# Mutations at the interface between a nanobody and an acylphosphatase

The surface covered by the nanobody lay along a helix and a neighbouring strand of an acylphosphatase from Chloroflexota. It offered charged side chains, hydrophobic patches and exposed backbone. Nothing was measured: all structures and effects described here came from a prediction model.

Target sequence: MKQVRVKVLLEGRVQGVSMRYYTQRQASEVGVGGFVRNLSDGRVEAVFEGPQDKVDAMLEWCKTGAPSARIDSIALRYEEPEGRFTGFNVRY

Starting nanobody: EVQLVESGGGVVQPGGSLRLSCVASRITVSDNIMAWYRQTPGNQRDWLATIFRSGSTLYADSVKGRFTVSRDNAKNTVYLQMNSLRPEDTALYYCRDAYYDYWGQGTLVTVSS

Predicted complex (target, then binder):
Amino acid sequence: MKQVRVKVLLEGRVQGVSMRYYTQRQASEVGVGGFVRNLSDGRVEAVFEGPQDKVDAMLEWCKTGAPSARIDSIALRYEEPEGRFTGFNVRY
Amino acid sequence: EVQLVESGGGVVQPGGSLRLSCVASRITVSDNIMAWYRQTPGNQRDWLATIFRSGSTLYADSVKGRFTVSRDNAKNTVYLQMNSLRPEDTALYYCRDAYYDYWGQGTLVTVSS
């Protein structure tokens, strides 16, 4: 399976809605590496790395995100896979 | 190099429709995540719609129900069907892929009576 890395920037009601918790939980269940963090400008940044089908599943999840989230804008960018994530972590 | 060429813009009355096209070269639209943006003078580009590799779509609230993104993989082309156009939809429209930070010249849509 092809390994891919995607950086995701989410805008909207995405902080203060447990987005980091739900993203970490979903990524662990799906089996992708990476991280999620809140940005100081109110956005959420996530990086997903793993098999393309599993990363695709995470991107589909990101359309709705956490139960209380509202996604107003989504930006996606592929990056070169690093192959160094040991799971999916919340970063601060 | 990757090239994205937008077309189909024009002048239309409020309530009218247009279909924009984005023809891609050196990338395959079905292997990529493709998006439409628009821009008015002096403002940042606003995200409108994304079509994912699966074919599923996501829309900005401002255009949901009026705009539809689709693709024709045989023609390596992404479309934006715009219905019920309003004066505030007047803008330069761009398509974009998730792999590169390339933008075309855009295609101008003017909605005026």

Residues were numbered sequentially along each chain, without an antibody numbering scheme. Initially, the binder's CDR2 lay against the target helix, while Ile33 of CDR1, framework Trp47 and CDR3 met the strand. Each step mutated the best design so far, termed the parent sequence, and was compared with it.

## Step 1: Pro53, Met56 and Glu98

With proline in place of Arg53, methionine in place of Ser56 and glutamate in place of Ala98, predicted binding was much worse. The model found no reliable complex. Arg53 had formed a salt bridge with target Asp56, Ser56 had hydrogen-bonded to target Glu60 and Lys63, and Ala98 had rested on target Leu76 and Tyr78. Any of these mutations could have been responsible.

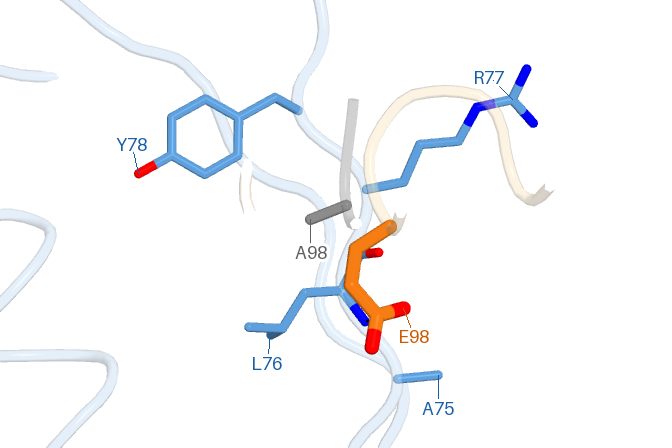
Glutamate in place of Ala98 near target Leu76 and Tyr78, with the old side chain gray, the new one orange and target residues blue. The close-ups each come from a single predicted structure, whose polar contacts are dashed; the discussion ignores those that don't recur across predictions.

## Step 2: Trp31, His54 and Trp99

Tryptophan in place of Asp31, histidine in place of Ser54 and tryptophan in place of Tyr99 were predicted to reduce affinity sharply. Asp31 had made no steady contact, but Ser54 had hydrogen-bonded to target Glu60 and Tyr99 had leaned on target Tyr78. The added bulk may explain why the variant found no settled position.

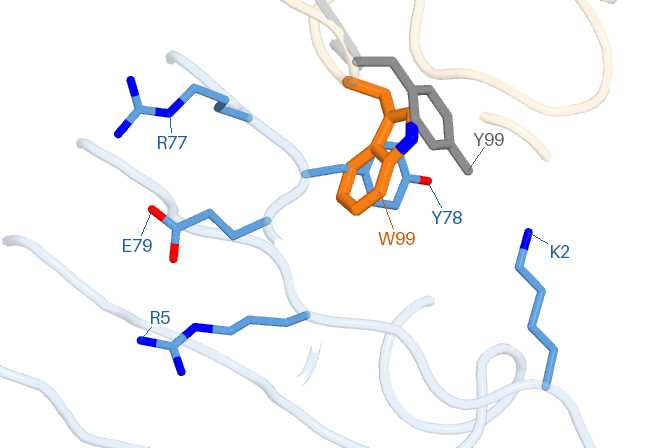
Tryptophan in place of Tyr99, with target Lys2, Arg77 and Tyr78.

## Step 3: Asp32, Met58 and Arg99

The model suggested that aspartate in place of Asn32, methionine in place of Leu58 and arginine in place of Tyr99 enhanced recognition. In CDR2, the flexible methionine kept leucine's contacts with target Lys63 and Ile74 and also reached Ile71. Arg99 still lay against target Tyr78, although near the like-charged Lys2, and position 32 remained without a steady partner. Elsewhere, binder Arg53 gained packing against target Asp56, while binder Arg96 lost a hydrogen bond to the target's Leu76 backbone. No mutation could be credited alone, and all three entered the parent sequence.

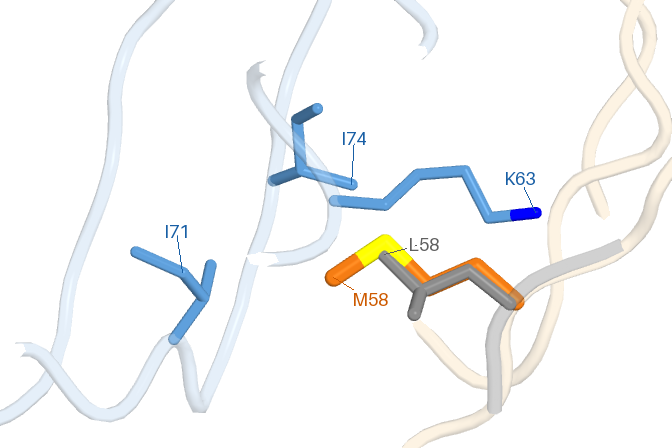
Methionine in place of Leu58, with target Lys63, Ile71 and Ile74.

## Step 4: Pro52

Proline in place of Phe52 brought a large predicted loss in complex formation. The phenyl ring had covered target Leu59, Lys63 and Leu76, spanning helix and strand. Proline probably could not fill this hydrophobic space and may have distorted CDR2, leaving no dependable binding mode.

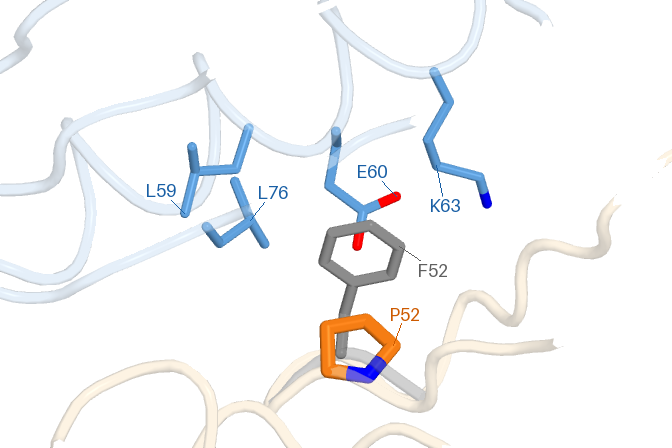
Proline in place of Phe52, with target Leu59, Lys63 and Leu76.

## Step 5: Tyr53

For tyrosine in place of Arg53, the predicted result was much weaker binding. Arginine had lain against target Gln52 and Asp56, pairing with the latter's negative charge. A neutral ring cannot form that salt bridge, which may be why the model could not place the variant with confidence.

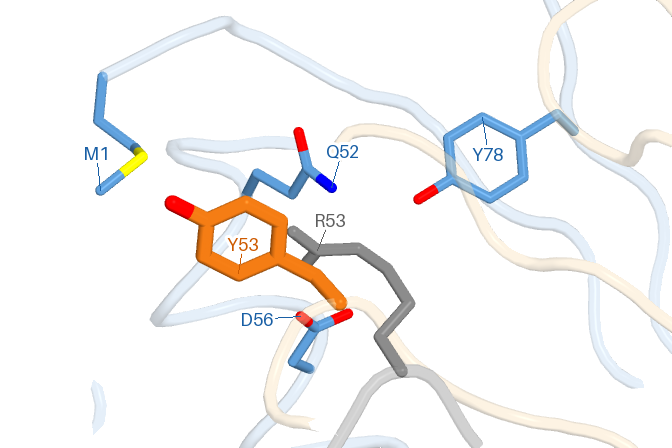
Tyrosine in place of Arg53, with target Gln52 and Asp56.

## Step 6: Gln53

Glutamine in place of Arg53 was predicted to lower affinity greatly, and the docking became uncertain. Glutamine can donate hydrogen bonds but is shorter and uncharged, so polarity alone seemed insufficient opposite target Asp56.

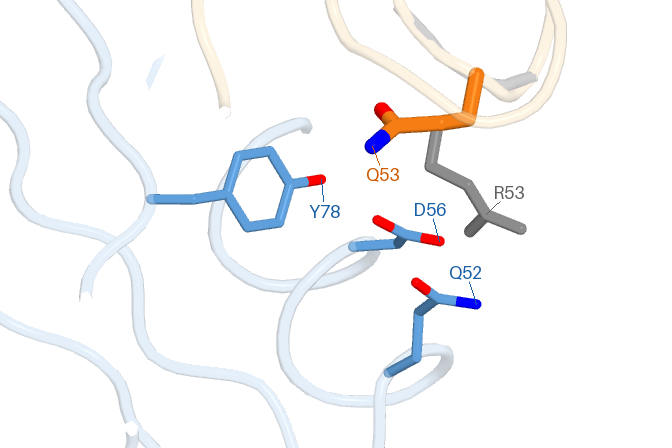
Glutamine in place of Arg53, with target Gln52 and Asp56.

## Step 7: Leu98

According to the model, leucine in place of Ala98 severely hindered recognition. Alanine had fitted against target Leu76 and Tyr78, sharing a backbone hydrogen bond with the latter. No clear pose remained, perhaps because a larger side chain held the two backbones apart.

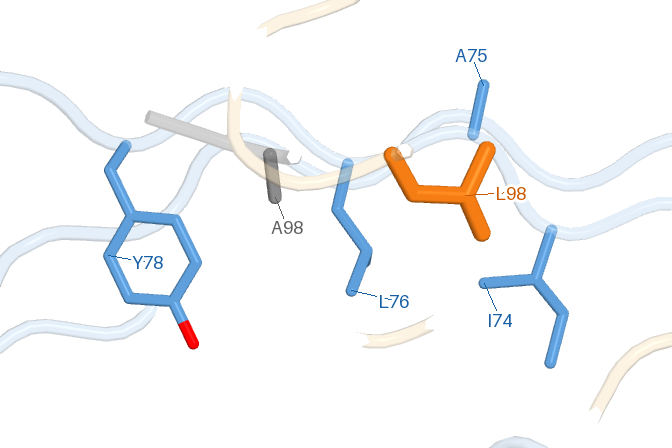
Leucine in place of Ala98, with target Leu76 and Tyr78.

## Step 8: Ala58

The computed consequence of alanine in place of Met58 was a large loss, with no well-defined complex. A methyl group probably could not reach across target Lys63, Ile71 and Ile74 as methionine had, leaving this hydrophobic patch uncovered.

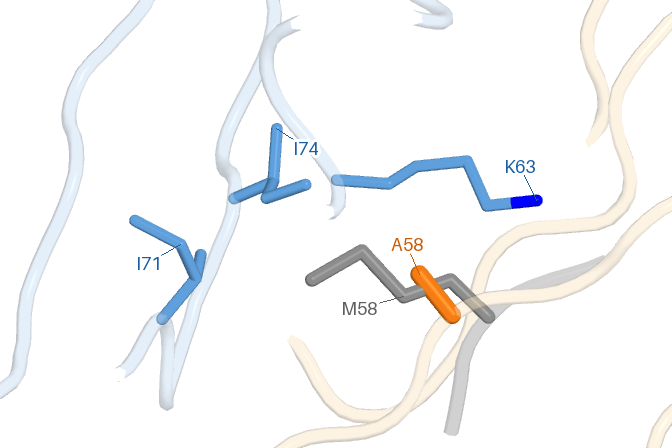
Alanine in place of Met58, with target Lys63, Ile71 and Ile74.

## Step 9: Pro53

With only proline in place of Arg53, modelled binding was far worse and the binder's position was unresolved. Proline constrains the backbone, but like tyrosine and glutamine it also lacks a positive charge. The missing salt bridge to target Asp56 was the simplest common explanation.

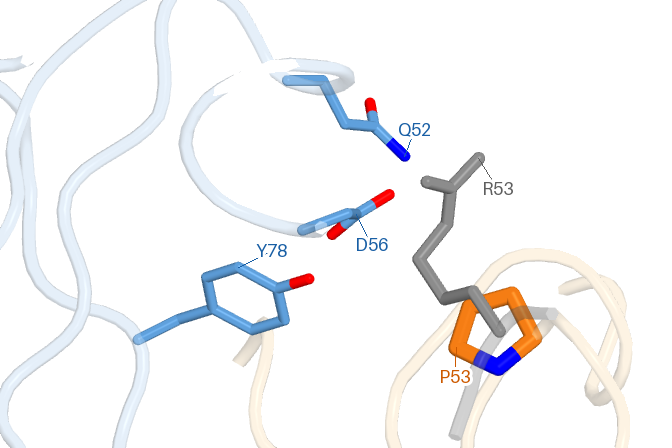
Proline in place of Arg53, with target Gln52 and Asp56.

## Step 10: Tyr54, Thr56 and Pro57

Tyrosine in place of Ser54, threonine in place of Ser56 and proline in place of Thr57 were predicted to cut affinity steeply. The original residues had hydrogen-bonded to target Glu60 and Lys63, Thr57 doing so through its backbone. Larger side chains or a stiffer backbone may have disrupted this network, and no credible arrangement replaced it.

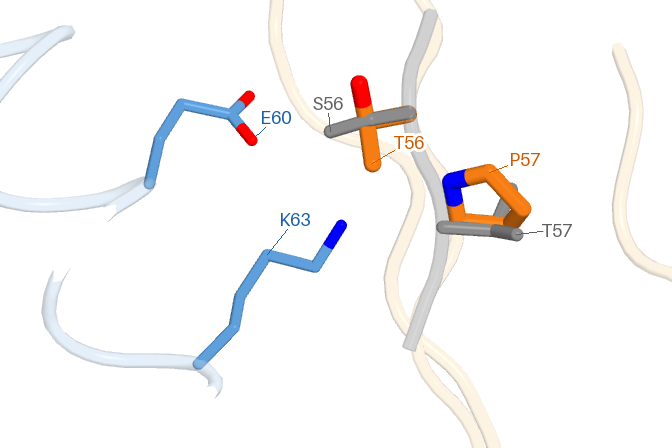
Threonine in place of Ser56 and proline in place of Thr57, with target Glu60 and Lys63.

## Step 11: Pro53, Phe58 and Gln98

The model indicated that proline in place of Arg53, phenylalanine in place of Met58 and glutamine in place of Ala98 badly impaired recognition. The contacts with target Asp56, Ile74 and Tyr78 could no longer be established. Since Pro53 alone had caused a large predicted loss, this step revealed little about the other two mutations.

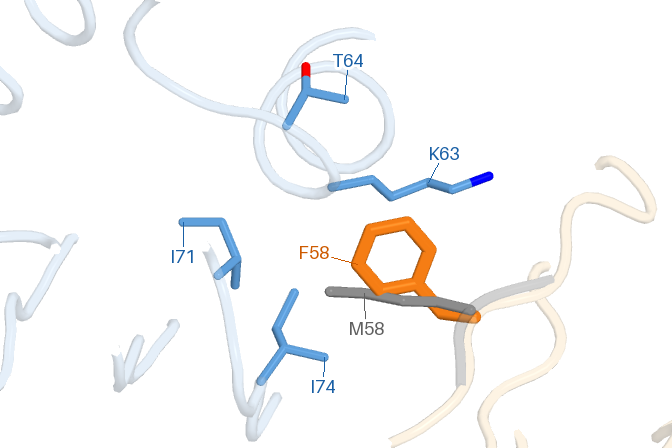
Phenylalanine in place of Met58, with target Lys63, Ile71 and Ile74.

## Step 12: Phe33, Tyr52 and Thr54

Phenylalanine in place of Ile33, tyrosine in place of Phe52 and threonine in place of Ser54 produced a large computed loss in complex formation. Ile33 had packed against target Leu76 and Tyr78, Phe52 beside it, and Ser54 had bonded to target Glu60. Each mutation enlarged its side chain, so crowding might explain the absence of a convincing pose.

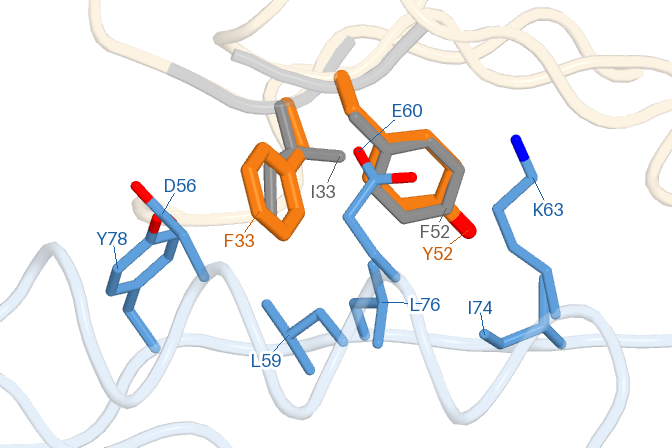
Tyrosine in place of Phe52 and phenylalanine in place of Ile33, with target Leu59, Leu76 and Tyr78.

## Step 13: Tyr101

For tyrosine in place of Asp101, the predicted result was better binding. In CDR3, aspartate had only grazed target Arg77, whereas tyrosine packed against it. An aromatic ring offers a broad face to arginine, which apparently mattered more here than an opposite charge. Binder Arg99 also gained a hydrogen bond to target Gln52, while Arg53 lost its packing on target Asp56, keeping the salt bridge, and Ala98 lost contact with target Leu76. Tyr101 joined the parent sequence.

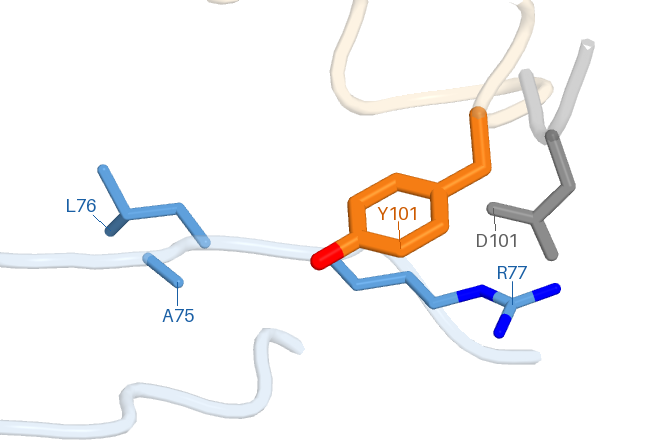
Tyrosine in place of Asp101, with target Leu76 and Arg77.

## Step 14: Asp33, Gln56 and Trp99

Aspartate in place of Ile33, glutamine in place of Ser56 and tryptophan in place of Arg99 were predicted to weaken affinity drastically, without a trustworthy complex. Aspartate would bring a charge against target Leu76 and Tyr78, a plausible penalty. However, the hydrogen bonds from Ser56 to target Glu60 and from Arg99 to target Gln52 were also at stake.

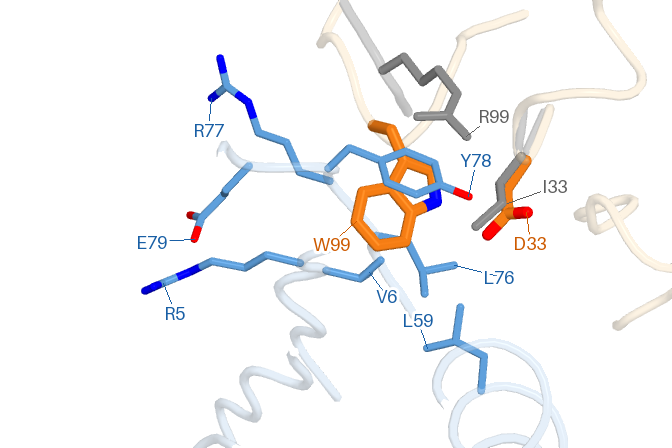
Tryptophan in place of Arg99 and aspartate in place of Ile33, with target Leu76, Arg77 and Tyr78.

## Step 15: Pro98

The model suggested that proline in place of Ala98 greatly hindered recognition, leaving the pose undetermined. Proline lacks an amide hydrogen and restricts backbone shape. Like leucine, though by different means, it may have prevented backbone pairing with target Tyr78.

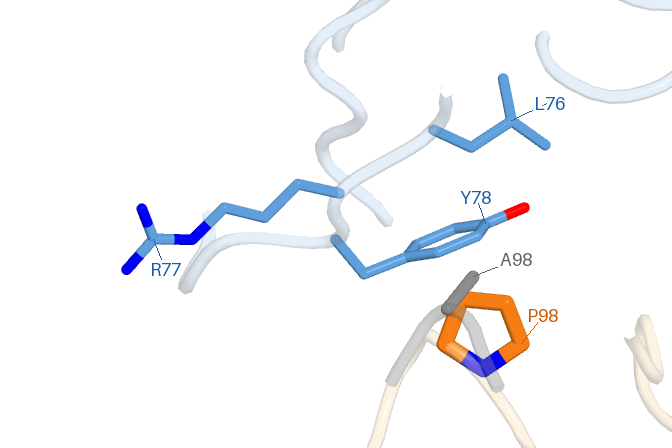
Proline in place of Ala98, with target Leu76 and Tyr78.

## Step 16: Trp101

Tryptophan in place of Tyr101 made essentially no difference to predicted complex formation. The larger ring kept the contact with target Arg77 and added Leu76, suggesting that either aromatic residue sufficed. The parent sequence retained tyrosine.

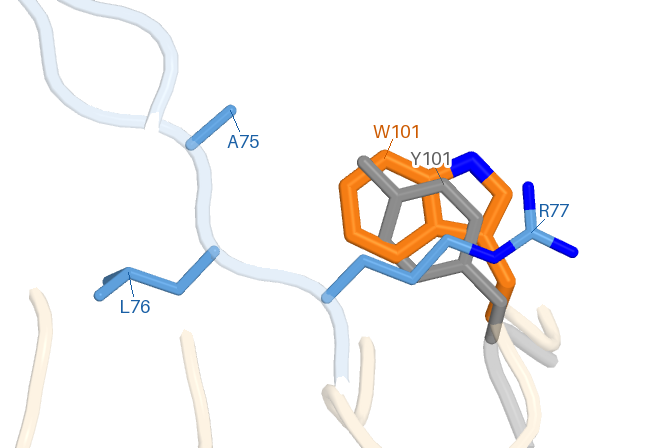
Tryptophan in place of Tyr101, with target Leu76 and Arg77.

## Step 17: Arg31

With arginine in place of Asp31, binding was expected to be much poorer, and no reliable pose emerged. This CDR1 aspartate had merely brushed target Lys2 and Gln52. Repulsion from Lys2 was possible, but such slight contacts did not explain so large an effect.

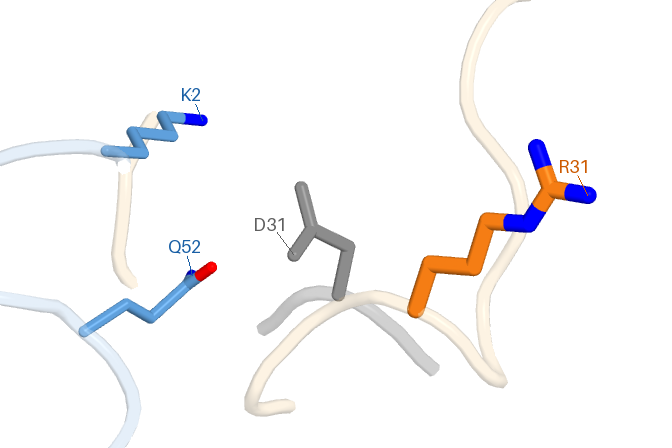
Arginine in place of Asp31, with target Lys2 and Gln52.

## Step 18: Asn32, Leu52 and Asn56

Asparagine in place of Asp32, leucine in place of Phe52 and asparagine in place of Ser56 were predicted to reduce affinity heavily, with the docking again uncertain. Asp32 had scarcely reached target Tyr78. Poorer coverage of target Leu59 and Leu76 by leucine, or disturbance of the Ser56 hydrogen bond to target Glu60, seemed likelier causes but could not be separated.

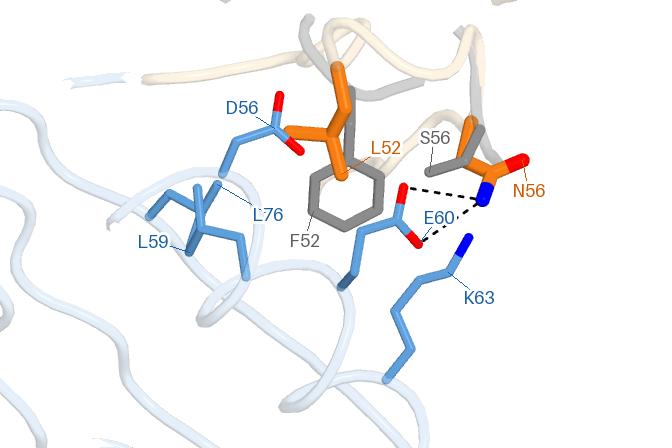
Leucine in place of Phe52 and asparagine in place of Ser56, with target Leu59, Glu60 and Leu76.

## The resulting design and the target's preferences

The best design arose in step 13 and carried Asp32, Met58, Arg99 and Tyr101. Its interface was confidently modelled, and its predicted binding was far better than that of the starting nanobody.

Final nanobody: EVQLVESGGGVVQPGGSLRLSCVASRITVSDDIMAWYRQTPGNQRDWLATIFRSGSTMYADSVKGRFTVSRDNAKNTVYLQMNSLRPEDTALYYCRDARYYYWGQGTLVTVSS

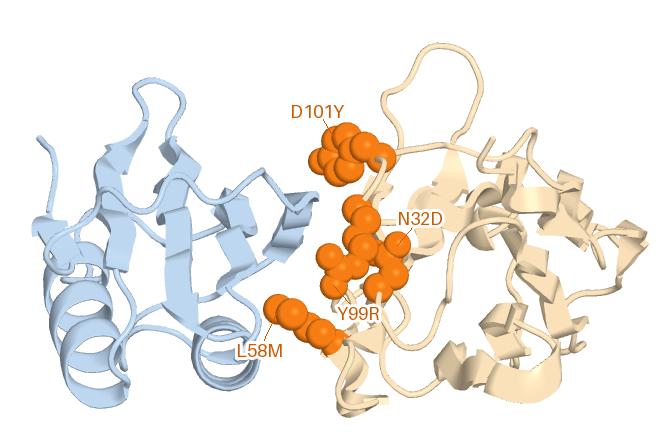
The final complex, with the target pale blue, the binder pale orange and side chains that differ from the start as orange spheres.

Along the target helix, the predictions favored arginine at binder position 53 opposite Asp56, phenylalanine at 52 over Leu59, Lys63 and Leu76, and a long hydrophobic side chain at 58 reaching from Lys63 to Ile71 and Ile74. Along the strand, they favored alanine at 98, with its backbone paired to Tyr78, and an aromatic ring at 101 against Arg77.

Binder Ile33, Ser56, Thr57 and Arg99 also carried the interface but were never mutated alone, so their requirements were less certain. Trp47, against target Asp72 to Ile74, went untested, as did the like-charge pairing of binder Asp61 with target Asp72.

The predictions argued against neutralizing position 53, shortening 58 to alanine, enlarging 98, placing arginine at 31, or introducing proline at 52, 53 or 98.